# Mutational analysis of a nanobody designed against Gar1

The target was the H/ACA RNA-protein complex protein Gar1 from Thermoprotei.

Target sequence: MELIPLGSVISVFKDQVVVVKIENPSRIPELGSRAYHKGGLKQVGIVSDIIGPTREPYAVIKMIQGASVSVGEELVYEPRRRKRVR

Starting nanobody, numbered sequentially along the chain: QVQLVESGGGSVQAGGSLRLSCAASGSIDSISSMAWFRQAPGKGREGVAVISLRTYYADAVKGRFTISQDNAKNTLYLQMNSLKPEDTAMYYCAAMDYYFHLSGLLNSGNYDYWGQGTQVTVSS

Here is the predicted structure of the unmutated complex.
Amino acid sequence: MELIPLGSVISVFKDQVVVVKIENPSRIPELGSRAYHKGGLKQVGIVSDIIGPTREPYAVIKMIQGASVSVGEELVYEPRRRKRVR
Amino acid sequence: QVQLVESGGGSVQAGGSLRLSCAASGSIDSISSMAWFRQAPGKGREGVAVISLRTYYADAVKGRFTISQDNAKNTLYLQMNSLKPEDTAMYYCAAMDYYFHLSGLLNSGNYDYWGQGTQVTVSS
Repeated sequence: MELIPLGSVISVFKDQVVVVKIENPSRIPELGSRAYHKGGLKQVGIVSDIIGPTREPYAVIKMIQGASVSVGEELVYEPRRRKRVR
Repeated sequence: QVQLVESGGGSVQAGGSLRLSCAASGSIDSISSMAWFRQAPGKGREGVAVISLRTYYADAVKGRFTISQDNAKNTLYLQMNSLKPEDTAMYYCAAMDYYFHLSGLLNSGNYDYWGQGTQVTVSS
């Protein structure tokens, strides 16, 4: 399982939606990517959208039930599967 | 800071094909989305196709038009097949440096950079 740094949590809404400031603007997660707590053991949710200026993008994460995150926490994500080379 | 120049327009009979190109230059590294819009005489400017994190098409052109761009993102294409007289319009290339949800991608007001347009005329 390959995990890539996503960025820091800047807001959490009603334990349902997390907004993350993307650490590397040149590496945007695919929509639907799974997001995890740092260390990769517990899923926070899925990346549902990318918003904001291209050079200062934010990931919007739809939280799974029972997940909890704090502002300032660093998250990671699992990249989507690449197409198989013929 | 971004310049867009369209080409490939012209006149064609219904059922024909055209390929539009849009050459982009300047500060293009920050561009997140590029699109084709069109404006028929007496009508508003409407979204045709967008390439961003995903590709989106207006319902009127799905299955007939294909948007694409090269790996360096300096040329945007619109392949137009099975052309109809209703496709007659001035076609514009547009770009922006902001990520929007789908509804914002089809809103011409969100695009900062525009070409001068290329005319497509489809006769019966």

All structures and binding effects described here were inferred by computation rather than measured.

## 1. Asp97Ser/Tyr98Ile/His101Tyr

Three mutations were made in the binder's CDR3. Asp97 and Tyr98 formed backbone hydrogen bonds with target Thr54, Tyr98 also lay against target Gly52 and Pro53, and His101 hydrogen-bonded to target Asp49.

The predicted verdict was reduced binding, and the starting design remained the baseline. The variant could not be placed reliably on Gar1, and no single mutation could be blamed.

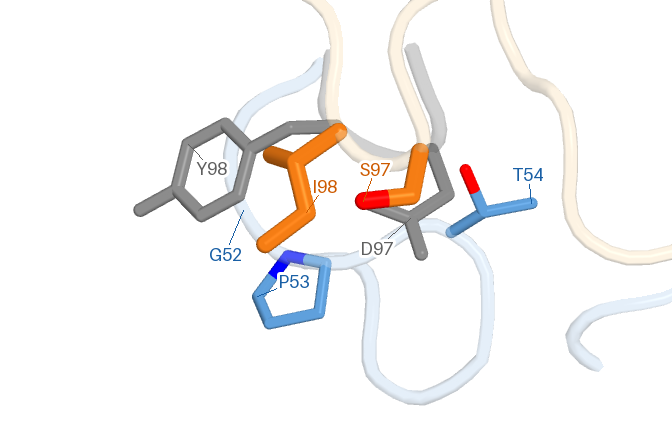
Tyr98Ile and Asp97Ser overlaid on the baseline pose near target Gly52, Pro53 and Thr54, with old side chains gray, new ones orange and target residues blue. In every panel, a dashed line is a polar contact in that particular model; the description keeps to bonds found in a majority of the models.

## 2. His101Pro

His101Pro alone replaced the binder's hydrogen-bonding partner for target Asp49.

Predicted affinity improved, and this design became the baseline. Pro101 gave up the hydrogen bond and rested against target Ile51. Its nonpolar ring probably suited the isoleucine, and its restricted backbone may have steadied CDR3.

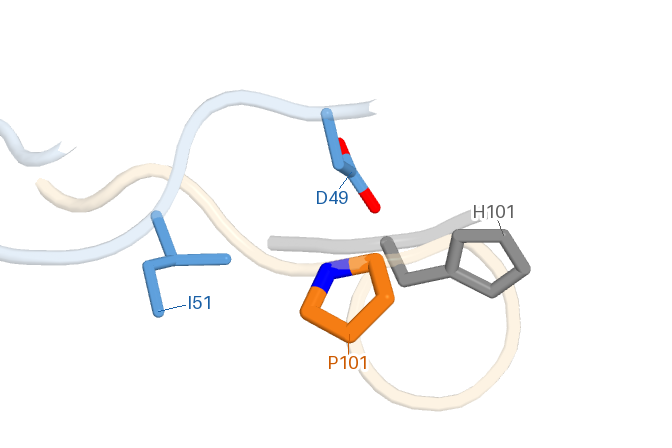
His101Pro beside target Asp49 and Ile51.

## 3. Ser30Ile/Leu53Phe/Tyr99His

This design altered all three binder CDRs. Ser30 (CDR1) had a backbone hydrogen bond to target Thr54, and Leu53 (CDR2) touched target Leu31 and Ile50. Tyr99 (CDR3) contacted target Ile50, Ile51, Thr54 and Pro57 and paired its backbone with Gly52.

Against the baseline, the design was predicted to lose heavily on binding and was dropped. No dependable pose emerged. A smaller, more polar histidine might have covered Tyr99's largely nonpolar site poorly, although the other mutations could have contributed.

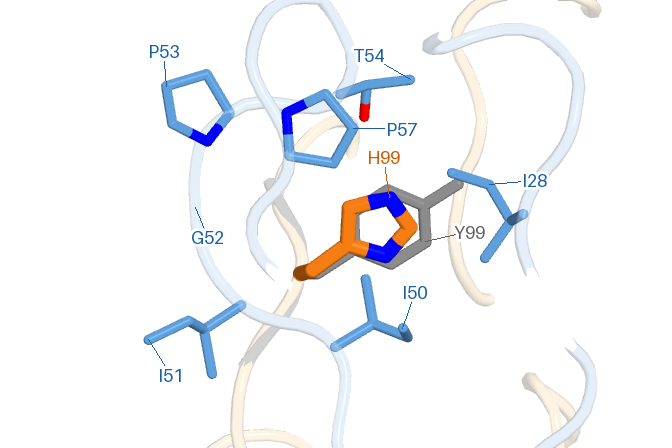
Tyr99His among target Ile28, Ile50, Ile51, Thr54 and Pro57.

## 4. Pro101Gly/Ser108Gly/Asn110Ser

These mutations all fell in the binder's CDR3, where Pro101 touched target Ile51 and neither Ser108 nor Asn110 made lasting contact.

The design was predicted to be a much weaker binder than the baseline, which was kept. Its position on Gar1 was uncertain. Glycine had no ring to offer target Ile51, and two new glycines may have loosened the loop.

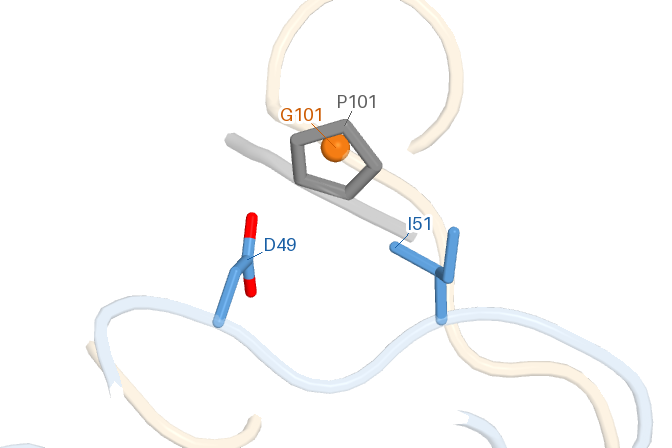
Pro101Gly near target Asp49 and Ile51.

## 5. Ser30Asn/Tyr98Arg/Tyr99Arg

Binder Ser30, bonded to target Thr54, became asparagine. Arginines replaced Tyr98, which covered target Gly52 and Pro53, and Tyr99, which spanned Ile50 to Pro57.

The variant showed greatly reduced predicted binding and was discarded. It yielded no trustworthy pose. Two flexible, charged side chains were plausibly poor substitutes for aromatic rings on this mostly nonpolar surface, though neither was tested alone.

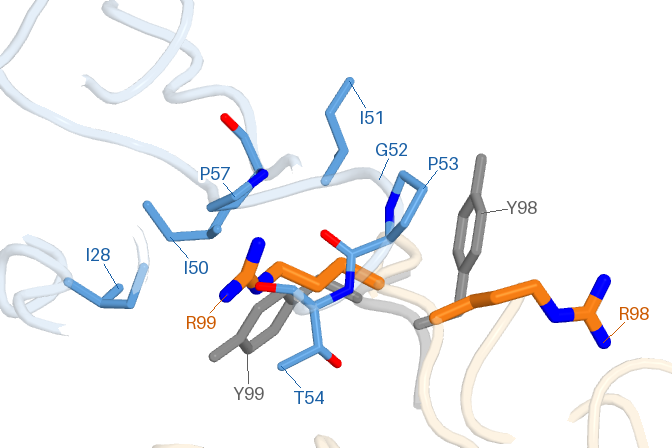
Tyr99Arg and Tyr98Arg overlaid on the baseline pose around target Ile50 to Thr54.

## 6. Ser30Ile/Arg54Leu/Tyr99Leu

Aliphatic residues replaced binder Ser30, bonded to target Thr54; Arg54 in CDR2, which touched target Leu31; and Tyr99, which lay across target Ile50, Ile51, Thr54 and Pro57.

The computed verdict was sharply reduced binding, leaving the baseline unchanged. The complex could not be modelled with confidence. Hydrophobicity alone was apparently insufficient, perhaps because leucine lacked tyrosine's reach and flat face.

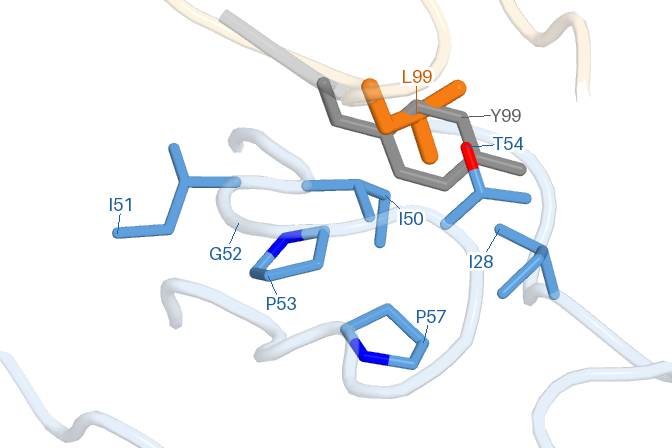
Tyr99Leu overlaid on the baseline pose near target Ile28, Ile50, Ile51 and Pro57.

## 7. Tyr98Phe

Tyr98Phe removed the hydroxyl from the binder ring that covered target Gly52 and Pro53.

Predicted affinity was roughly maintained, and the baseline kept Tyr98. Phenylalanine touched the same two residues, suggesting that the hydroxyl was dispensable.

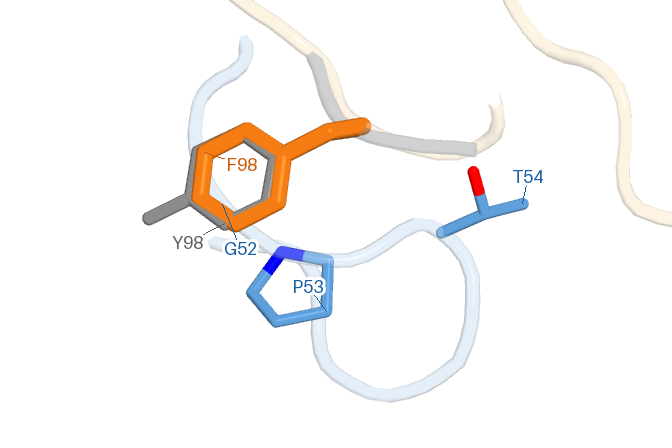
Tyr98Phe beside target Gly52, Pro53 and Thr54.

## 8. Ser30Asn/Arg54Ile/Pro101Arg

This design mutated binder Ser30, Arg54 and Pro101, which contacted target Thr54, Leu31 and Ile51, respectively.

It was predicted to fall far behind the baseline on binding and was set aside. No reliable pose was found. Exchanging the compact proline for a long, charged residue beside target Ile51 was one possible cause among three.

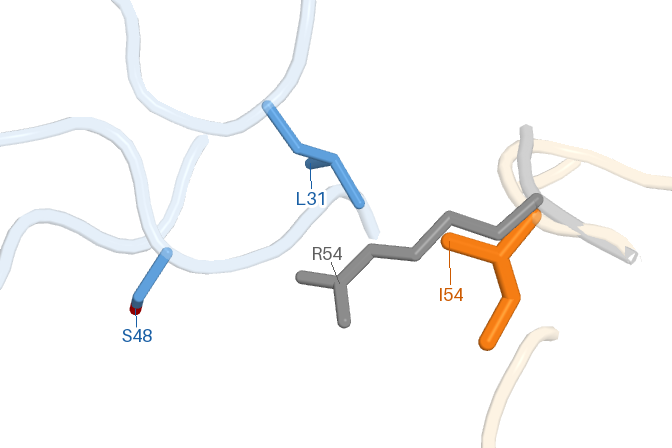
Arg54Ile overlaid on the baseline pose near target Leu31 and Ser48.

## 9. Leu53Phe/Arg54Val/Tyr99Ser

In the binder's CDR2, Leu53 touched target Leu31 and Ile50, and Arg54 also met Leu31. Both were mutated together with Tyr99, the broad contact across target Ile50 to Pro57.

The design was computed to bind much more weakly than the baseline and was not retained. Its placement remained unresolved. Serine could hardly have filled the tyrosine's space, but the CDR2 mutations confounded that explanation.

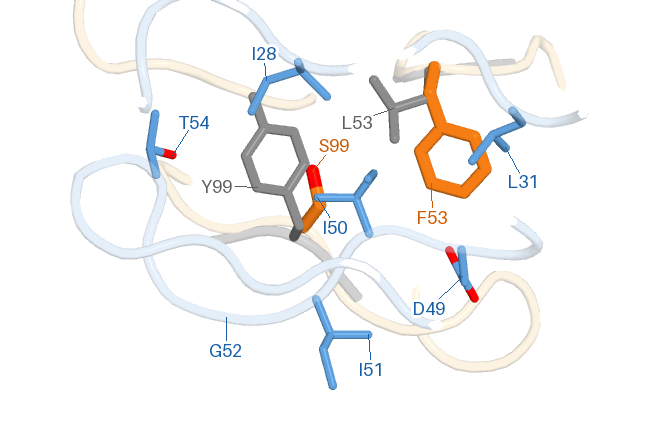
Tyr99Ser and Leu53Phe overlaid on the baseline pose near target Ile28, Leu31, Ile50 and Ile51.

## 10. Ser30Asp/Leu102Arg

Binder Ser30 had only its backbone hydrogen bond to target Thr54, while Leu102 in CDR3 had no persistent contact.

The Ser30Asp/Leu102Arg variant showed improved predicted binding and became the baseline. Asp30 kept the hydrogen bond, lay against target Arg55 and formed a salt bridge with it, which the earlier isoleucine and asparagine could not have done. Charge pairing was a plausible explanation, although Arg102, which made no steady contact, might have helped indirectly.

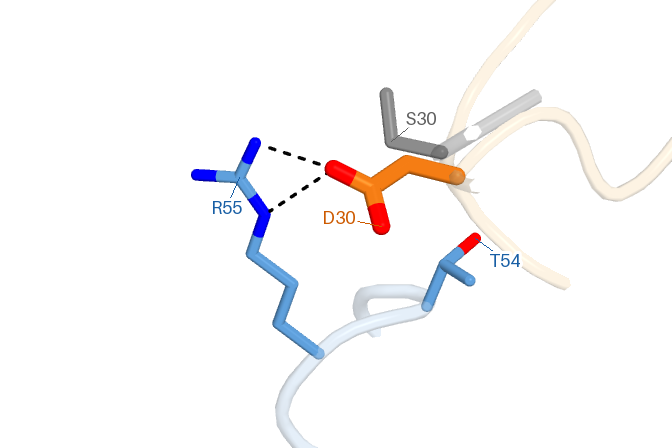
Ser30Asp beside target Thr54 and Arg55.

## 11. Tyr56Leu/Asp97Glu/Gly104Arg

Of these binder positions, only Asp97 engaged Gar1, through backbone hydrogen bonds with target Thr54. Tyr56 (CDR2) and Gly104 (CDR3) had no consistent contacts.

The predicted verdict was improved binding, and all three mutations entered the baseline. Glu97 preserved the bonds, while Leu56 and Arg104 still lacked stable contacts. However, the unmutated binder Arg54 gained a salt bridge with target Asp49 and a hydrogen bond to the backbone of target Ser48. The benefit may therefore have been indirect, and its source was not isolated.

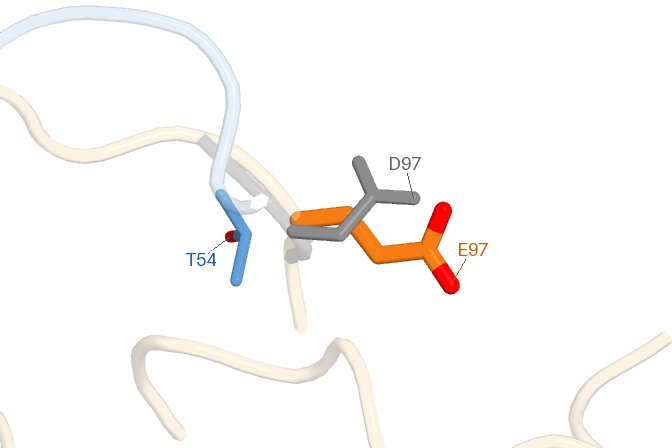
Asp97Glu beside target Thr54.

## 12. Met96Ser/Tyr98Trp/Phe100Ile

Within the binder's CDR3, Met96 had no lasting contact, Tyr98 covered target Gly52 and Pro53, and Phe100 grazed target Asp49 and Ile50.

Predicted affinity improved, making this design the baseline. Trp98 covered the same pair, Ile100 brushed only Ile50, and Ser96 made no regular contact. Elsewhere, binder Ser32 (CDR1) gained a hydrogen bond to target Thr54, and Arg102 a backbone hydrogen bond to target Asp49. A broader ring or a subtly reseated loop could each have accounted for the gain.

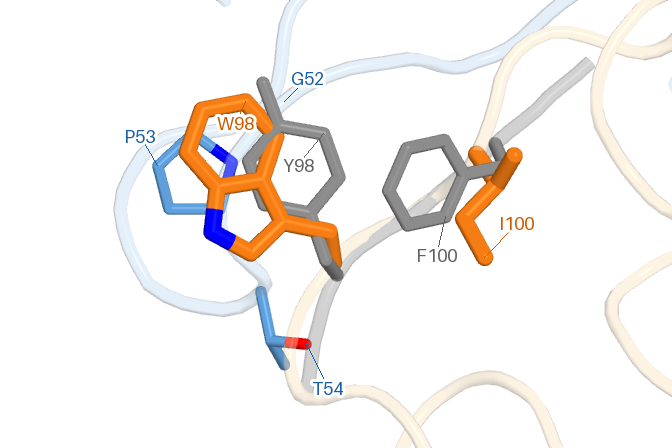
Tyr98Trp and Phe100Ile near target Gly52, Pro53 and Thr54.

## 13. Trp98Asn

Trp98Asn put a small amide in place of the binder's indole ring over target Gly52 and Pro53.

Against the baseline, it was predicted to lose on binding, so Trp98 stayed. Asparagine still reached both residues, but probably covered them less well. Glycine leaves its backbone exposed and proline presents a nonpolar ring, both good partners for an aromatic face.

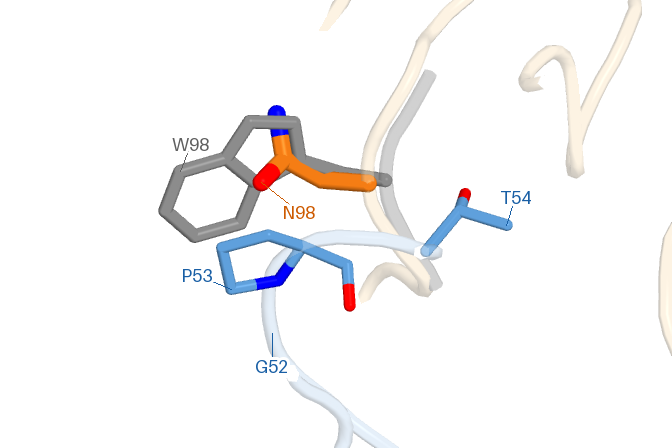
Trp98Asn beside target Gly52, Pro53 and Thr54.

## 14. Ser33Thr/Ile100Phe/Ser108Pro

Binder Ile100, which only skimmed target Ile50, reverted to phenylalanine. Ser33 (CDR1) and Ser108 (CDR3), neither in steady contact, were also mutated.

The design was predicted to be a weaker binder than the baseline and was not adopted. Phe100 lightly touched target Asp49, Ile50 and Ile51, while Thr33 and Pro108 remained uninvolved. Binder Ser32 and Leu53 gained packing against target Thr54 and Ile28, respectively. These contacts did not explain the loss.

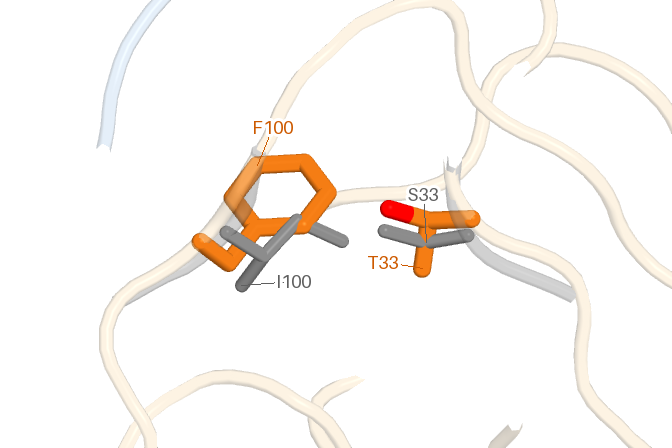
Ile100Phe and Ser33Thr, with no target residue close enough to be drawn.

## 15. Tyr99Gln

Tyr99Gln changed only the binder residue that now contacted target Ile28, Ile50, Ile51, Thr54 and Pro57 and paired its backbone with Gly52.

The variant showed severely reduced predicted binding, and the baseline stood. No credible pose remained. This single mutation isolated the importance of Tyr99: a flexible, polar amide presumably could not replace its ring among the nonpolar target residues.

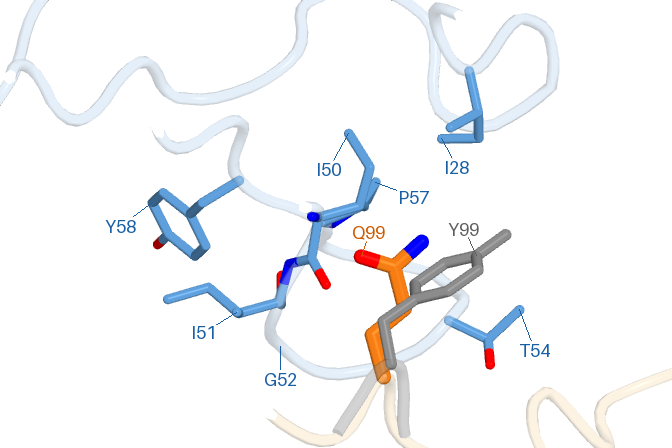
Tyr99Gln overlaid on the baseline pose near target Ile28, Ile50, Ile51, Pro57 and Tyr58.

## 16. Tyr99Trp/Ile100Leu

This design enlarged binder Tyr99, with its contacts from target Ile28 to Pro57, and replaced Ile100, which grazed target Ile50.

The computed verdict was greatly reduced binding, and the baseline was retained. Trp99 kept target Ile28, Ile50, Ile51 and the Gly52 backbone bond but lost Thr54 and Pro57. Leu100 only brushed target Asp49 and Ile50. The site probably required tyrosine's shape as well as an aromatic ring, although Ile100Leu could have contributed.

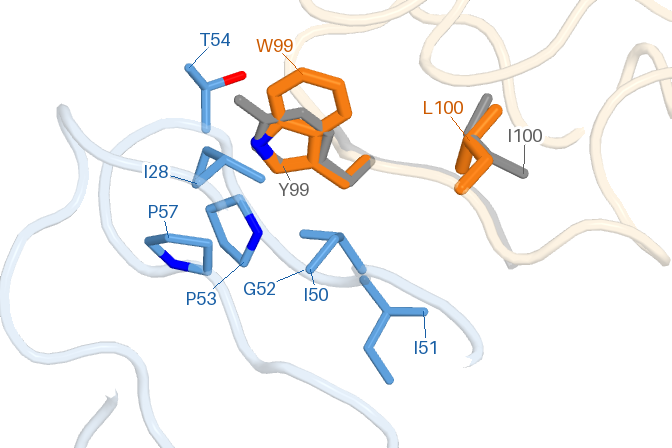
Tyr99Trp and Ile100Leu near target Ile28, Ile50, Ile51, Thr54 and Pro57.

## What the predictions favored against Gar1

Design 12 was the best overall, combining the mutations of designs 2, 10, 11 and 12. It had a confidently modelled interface and was predicted to bind far better than the starting nanobody.

Final sequence: QVQLVESGGGSVQAGGSLRLSCAASGSIDDISSMAWFRQAPGKGREGVAVISLRTLYADAVKGRFTISQDNAKNTLYLQMNSLKPEDTAMYYCAASEWYIPRSRLLNSGNYDYWGQGTQVTVSS

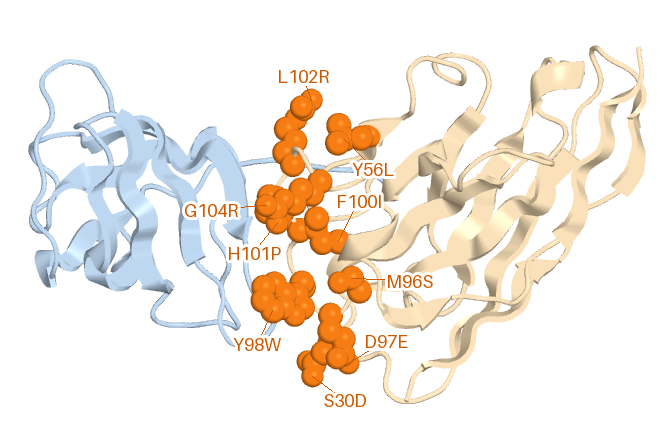
The final complex, with the target pale blue, the binder pale orange and side chains differing from the start shown as orange spheres.

The predictions favored a binder whose CDR3 followed the target from Asp49 to Thr54. Tyrosine at binder position 99 anchored the interface, packing against target Ile28, Ile50, Ile51, Thr54 and Pro57 while pairing its backbone with Gly52. Position 98 suited an aromatic ring over target Gly52 and Pro53, position 101 a proline against target Ile51, and position 53 retained a leucine against target Ile50.

Around this core, the favored design paired complementary charges: binder Asp30 with target Arg55, and binder Arg54 with target Asp49. Binder Asp30, Ser32 and Glu97 hydrogen-bonded to target Thr54, and Arg102 made a backbone bond to target Asp49. These features were supported less directly, because their mutations or contacts arose in combination.

The predictions argued against replacing Tyr99, whether with smaller, charged or larger residues, and against a small polar residue at binder position 98. Designs that removed binder Pro101 or Arg54 also fared poorly, although each carried other mutations.